Biochemist: The target is the Spo0A C-terminal domain-containing protein from Lachnospiraceae.

Target sequence: MSPEHNAIRHLLMSLGATPNYIGFRYTVHALSLSLEQDERLTHVSKYLYPDIASHYHTTYMAVERDIRTLISVIWRNNPQLMHELAGHELKQKPTTAQFLSILTVYLSASEP

Starting minibinder: SREERRRAARRLLRALSRELEVPPELGRLTVFEFGAAVFVGVAPAYRGDPRVQRALRRARRLAAEYGFEPPPGSPRSPPILRLVAR

Computed backbone of the complex, before any changes:
Amino acid sequence: MSPEHNAIRHLLMSLGATPNYIGFRYTVHALSLSLEQDERLTHVSKYLYPDIASHYHTTYMAVERDIRTLISVIWRNNPQLMHELAGHELKQKPTTAQFLSILTVYLSASEP
Amino acid sequence: SREERRRAARRLLRALSRELEVPPELGRLTVFEFGAAVFVGVAPAYRGDPRVQRALRRARRLAAEYGFEPPPGSPRSPPILRLVAR
């Protein structure tokens, strides 16, 4: 497991996500791709989710749904964590694209 | 340089890992790195535990000795302690 995957896993667990959620591995993969290629966050449904779906032999719709379920767990149990990572108050539960962007920016700020 | 900053982060990571060993019953403080930053995370259920809070304060003090601090504008009680070189 790469050091970057390890960091992403620990970040998600600090937000209250656990590996037993199906969307956990999809989310780790999505963030890894997003950290490599910022452009993919602009078009998550067009580029990011199809790549993940192909890798895990599933559908784009299943990937998106399973990531959304994970986000709902994080948001419902402790939305304050998301506000703090975003650096501002979120008026509502983030979309999958917003969630991935928030975490990507958060981790990217540690690379000068 | 980027490589120098990453080496510094790994030194801090090792120091924090030795210093912040907590009893298993506290749940888990996790220390991890990403790029040139070091993070201290804790499962949300344990964030309020006084022993966890003391460990996080120790982490900040040790990081300062290594020239690491939270980025400017960081919240006072962040959900994850993020530490970057000054």

All structures and binding outcomes here are computed, not measured.

The first step changes binder F to V at position 34, where phenylalanine rests against target E4, A7, L35 and L107. I claim the variant binds better. Do you agree?

Structural biologist: I disagree; it is predicted to bind far worse, with no reliable bound arrangement. Valine is probably too short to fill this largely nonpolar patch. The starting design remains the current lead.

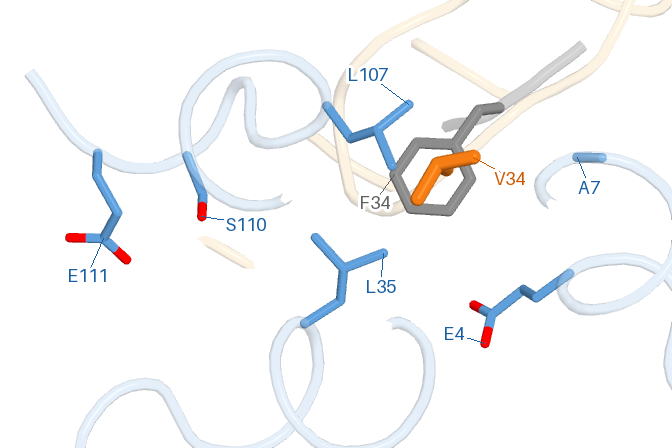
F to V at position 34, with the old side chain gray, the new one orange, and target residues including A7, L35 and L107 blue. The close-ups each come from a single predicted structure, whose polar contacts are dashed; a bond that most other predictions lack is treated as absent in the text.

Biochemist: Next come E to Q at position 33, which grazes target P3 and A7, and P to S at position 79, which lies against target L81 and E84. Would they loosen the hold?

Structural biologist: No, the predicted hold tightens, and both enter the current lead. Glutamine only brushes target A7, while serine keeps L81 and hydrogen-bonds to E84 through backbone and side chain. Those bonds may help, though neither substitution is tested alone.

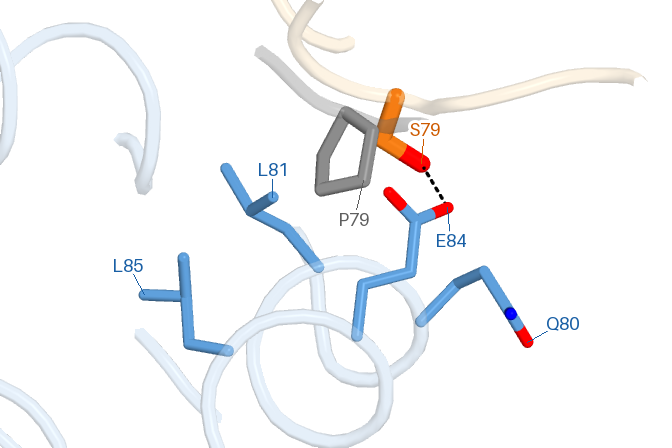
P to S at position 79, beside target L81 and E84.

Biochemist: Is P to T at position 44 favourable or unfavourable? This loop proline contacts target G16 and N78.

Structural biologist: Neither; it is predicted to be neutral, so proline stays. Threonine keeps target N78 and trades G16 for a hydrogen bond to the N77 backbone, perhaps an even exchange.

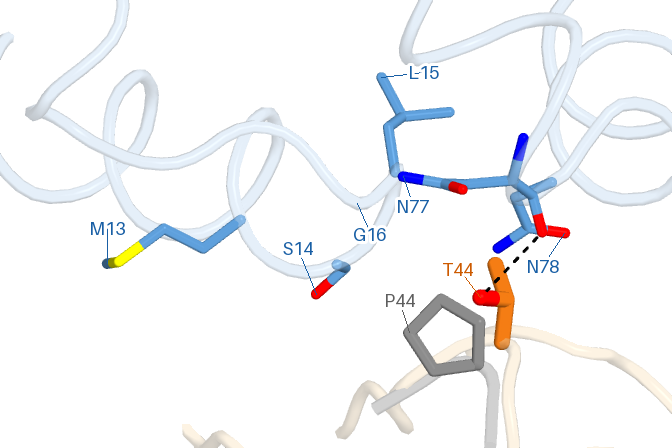
P to T at position 44, near target G16, N77 and N78.

Biochemist: Binder T30, on the first strand, only skims target H10 and S14. Suppose I say T to Y at position 30 beats the current lead.

Structural biologist: I agree; predicted binding is far better, and tyrosine is carried forward. It lies against target H10, M13 and S14, probably covering helix surface that threonine cannot reach.

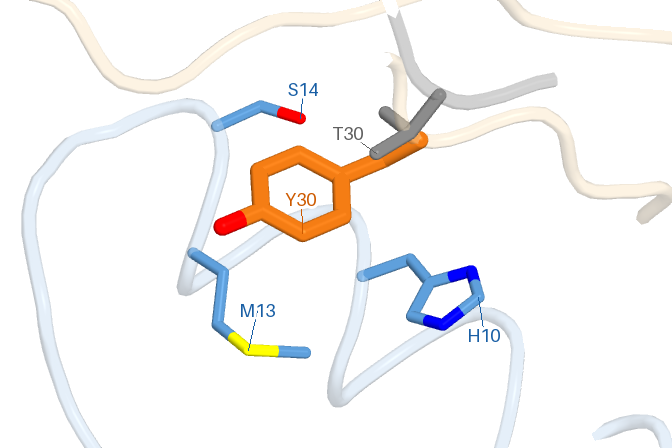
T to Y at position 30, with target H10, M13 and S14.

Biochemist: Would Q to V at position 33 with F to S at position 39 weaken the grip? The glutamine grazes target P3 and A7; the phenylalanine meets Y106 and L107.

Structural biologist: Yes, the modelled grip is much weaker, and both are dropped. Valine makes the same glancing contacts, but serine has no stable partner. Losing the ring is the likelier cause.

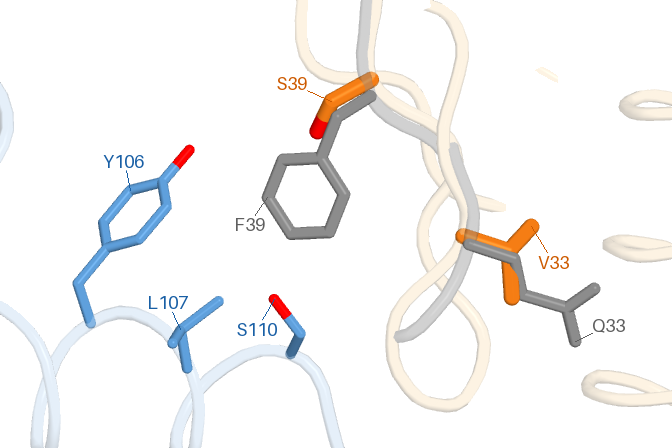
F to S at position 39 and Q to V at position 33, with target Y106 and L107.

Biochemist: How do you rate L to R at position 26 with A to S at position 36? The leucine has no lasting contact, and the alanine's backbone hydrogen-bonds to target E111.

Structural biologist: Favourable in the prediction, so both join the current lead. Arginine finds no steady partner, while serine keeps the backbone bond and adds its hydroxyl's bond to target E111. Binder R47 and S77 also gain hydrogen bonds to target N78 and E84, respectively. These polar links may explain the pair's gain.

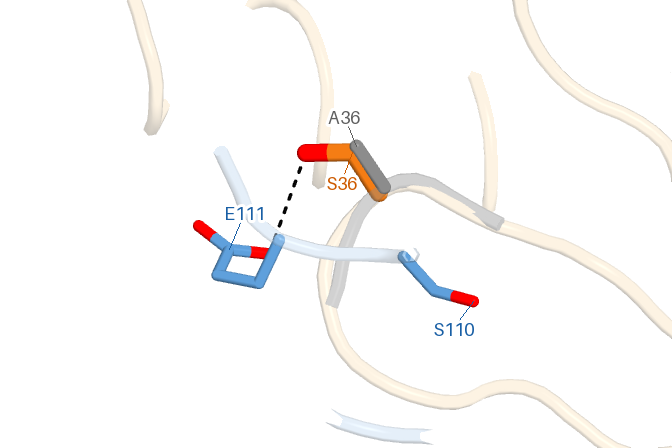
A to S at position 36, beside target S110 and E111.

Biochemist: Binder G35 brushes target E111, and binder P44 now sits against target S14 and G16. My claim is that G to Y at position 35 with P to N at position 44 improves binding.

Structural biologist: I disagree; computed binding is far worse, with no trustworthy placement, so neither stays. The loop may need glycine's flexibility, though asparagine could also contribute.

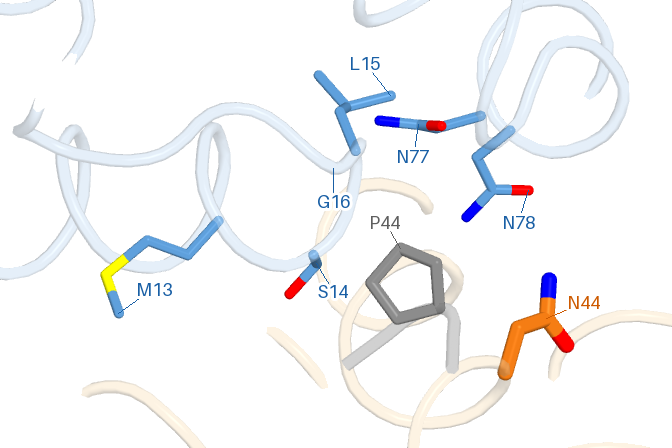
P to N at position 44, overlaid on the earlier design's pose near target S14 and G16.

Biochemist: Would F to N at position 39 with S to D at position 79 loosen things? The old residues contact target Y106 and L81, respectively.

Structural biologist: Yes, the predicted hold loosens greatly, and the pair is discarded. Aspartate still meets target L81, but asparagine hardly reaches Y106, again suggesting that the ring matters.

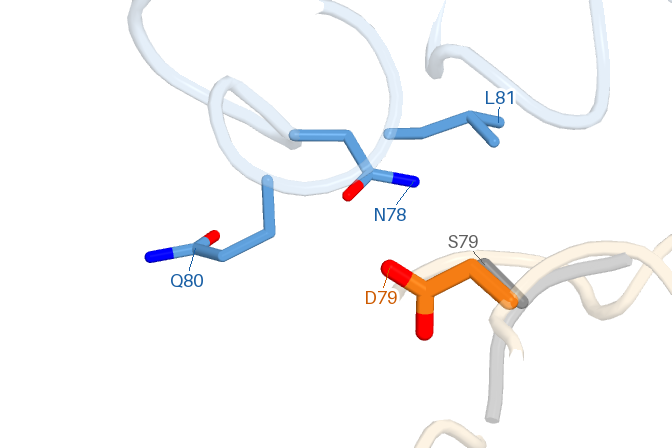
S to D at position 79, near target N78 and L81.

Biochemist: Does V to N at position 42 help or hurt? This strand valine just skims target S14.

Structural biologist: It hurts predicted binding, so valine stays. Asparagine skims the same residue, while binder R47 and S77 lose their hydrogen bonds to the target. The effect may be indirect, since asparagine suits strands less well.

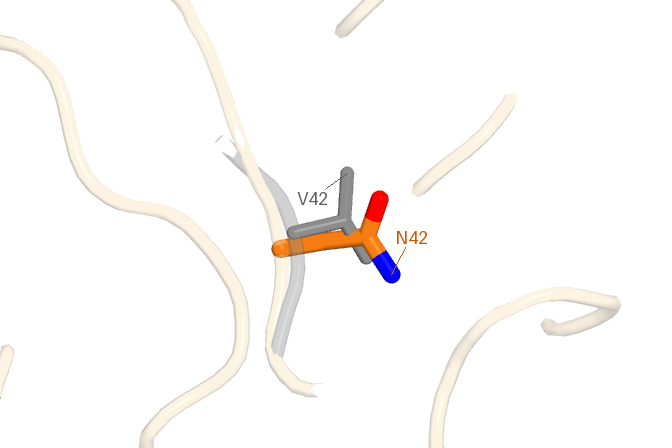
V to N at position 42, with no target residue close enough to draw.

Biochemist: Take F to Y at position 39 with R to Y at position 82. Both old residues lean on target Y106, and the arginine hydrogen-bonds to its backbone. Would you agree this binds better?

Structural biologist: No, it is predicted to be about equal, and the current lead stands. Binder Y39 keeps target Y106, while binder Y82 only grazes target Y106, A109 and S110. Keeping an aromatic ring at 39 may be what matters most.

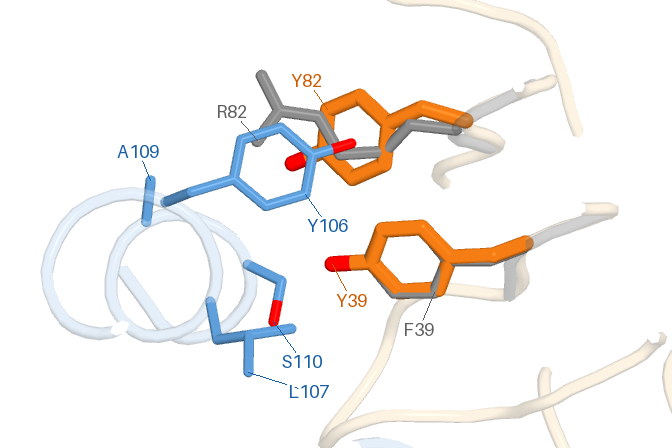
F to Y at position 39 and R to Y at position 82, with target Y106, A109 and S110.

Biochemist: Would F to K at position 39 alone, replacing the ring against target Y106, slacken the hold?

Structural biologist: Yes, sharply in the prediction, so phenylalanine stays. Lysine contacts target Y106 and hydrogen-bonds to S110, but binder R82 loses its grip on target Y106. A flexible, charged chain seems a poor replacement for a flat ring.

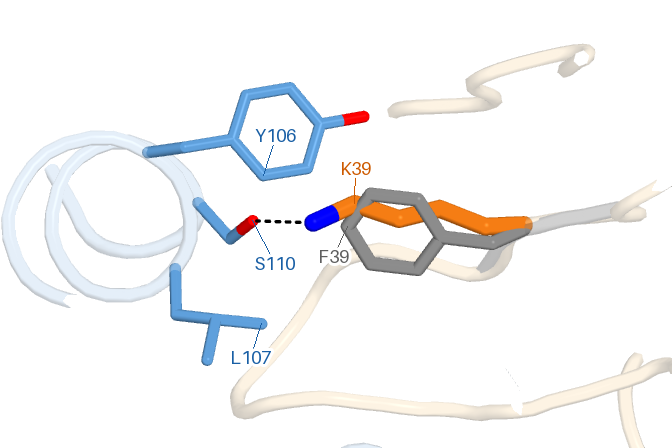
F to K at position 39, beside target Y106 and S110.

Biochemist: Binder F32 nestles against target A7, H10 and L11. Is F to Y at position 32 favourable or unfavourable?

Structural biologist: Strongly unfavourable as modelled, and it is not kept. Tyrosine retains target A7 and H10 but loses L11. Its hydroxyl may fit poorly in this nonpolar spot.

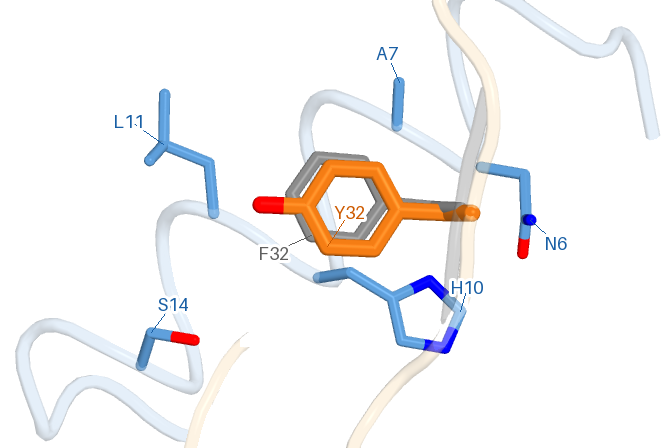
F to Y at position 32, with target A7, H10 and L11.

Biochemist: Now F to L at position 32 replaces that same ring, alongside G to L at position 41, which grazes target S14. I propose this beats the current lead.

Structural biologist: I disagree; it is expected to bind far worse, so both go. Binder L32 keeps target A7 and H10 but misses L11. Binder L41 meets target H10, and binder Y30 loses target M13 and S14. Both the missing ring and crowding could contribute.

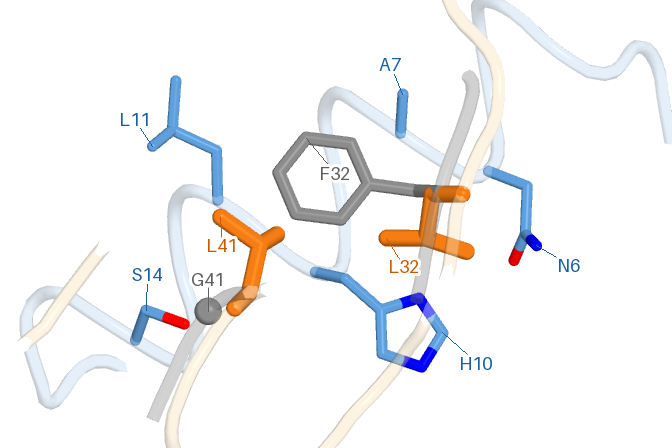
F to L at position 32 and G to L at position 41, near target H10, L11 and S14.

Biochemist: Would F to I at position 32 with A to L at position 37 loosen the binder? The ring covers target A7, H10 and L11, and the alanine touches S110.

Structural biologist: Yes, predicted binding falls steeply, with no dependable pose, and neither is retained. Isoleucine may underfill one site while leucine crowds the other, but their effects cannot be separated.

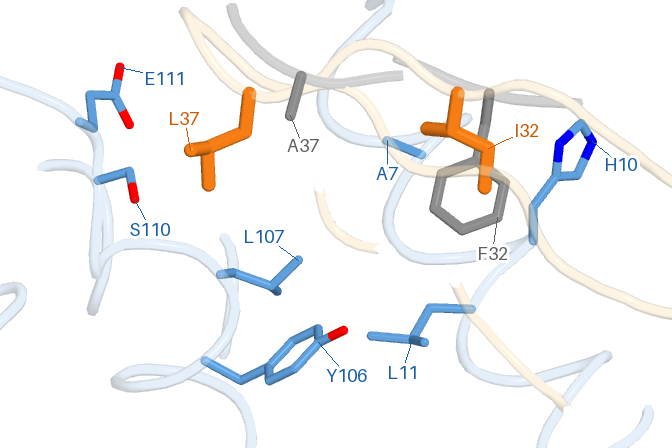
F to I at position 32 and A to L at position 37, with target A7, H10, L11 and S110.

Biochemist: What is the verdict on G to I at position 35 with S to T at position 79? The glycine brushes target E111, and the serine contacts L81.

Structural biologist: Very unfavourable by computation, so the current lead holds. No convincing complex emerges. Both variants that replace this glycine fare badly, hinting that the loop dislikes bulk there, although each carries another substitution.

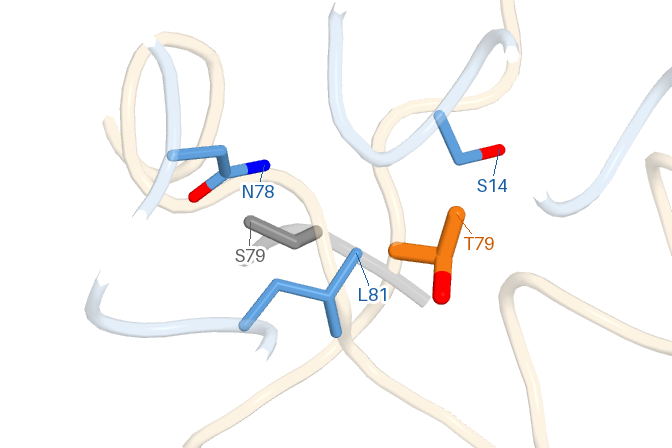
S to T at position 79, overlaid on the earlier design's pose near target N78 and L81.

Biochemist: Binder F34 contacts target E4, A7, L35 and L107, and binder I80 contacts target L81 and Y106. I claim F to Y at position 34 with I to L at position 80 binds better.

Structural biologist: I disagree; predicted binding is about level, and neither is adopted. Tyrosine exchanges target E4 for E111 and keeps the rest, while leucine keeps both partners. Similar shapes probably preserve the packing.

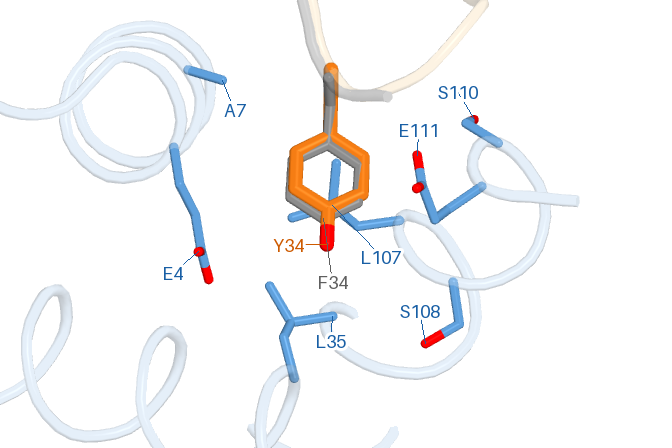
F to Y at position 34, among target A7, L35, L107 and E111.

Biochemist: Would P to Y at position 44, where proline meets target S14 and G16, weaken the hold?

Structural biologist: Yes, the modelled hold weakens, so proline remains. Tyrosine reaches target G16, N77 and N78 and hydrogen-bonds to the N77 backbone. However, binder Y30 loses target S14, and binder R47 loses its bond to target N78, suggesting that the larger ring disturbs its neighbours.

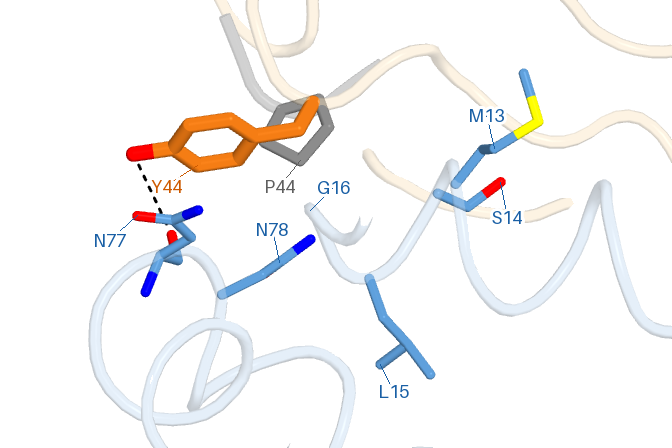
P to Y at position 44, near target G16, N77 and N78.

Biochemist: Which design is best overall?

Structural biologist: The current lead, predicted to bind far better than the start, with a confidently modelled interface. It carries the new binder residues R26, Y30, Q33, S36 and S79.

Its sequence is: SREERRRAARRLLRALSRELEVPPERGRLYVFQFGSAVFVGVAPAYRGDPRVQRALRRARRLAAEYGFEPPPGSPRSPSILRLVAR

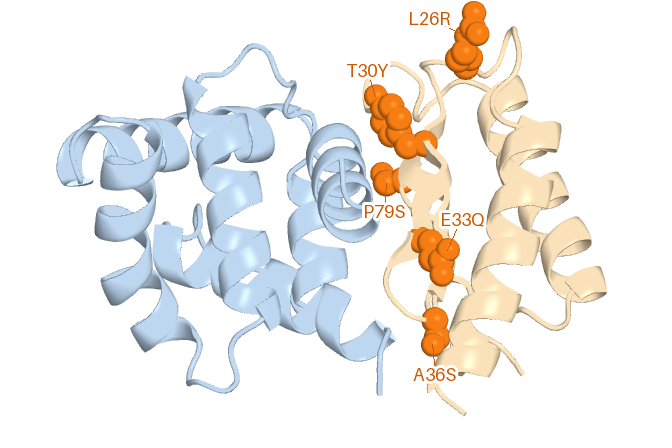
The final complex, with the target pale blue, the binder pale orange, and side chains that differ from the start as orange spheres.

Biochemist: What does this target want from a binder?

Structural biologist: The predictions favour aromatic rings on the binder's strands, laid against the target's helices. That means tyrosine at 30 for target H10, M13 and S14, and phenylalanine at 32 for target A7, H10 and L11. Phenylalanine or apparently tyrosine serves at 34, facing target A7, L35 and L107, and at 39, facing target Y106.

Around these, they favour designs with serines at 36 and 79 and hydrogen bonds to target E111, E84 and N78. They support keeping binder G35 and V42, with proline or threonine at 44. They disfavour non-aromatic replacements at 32, 34 and 39, tyrosine at 32 or 44, and, less certainly, added bulk at 35, 37 and 41.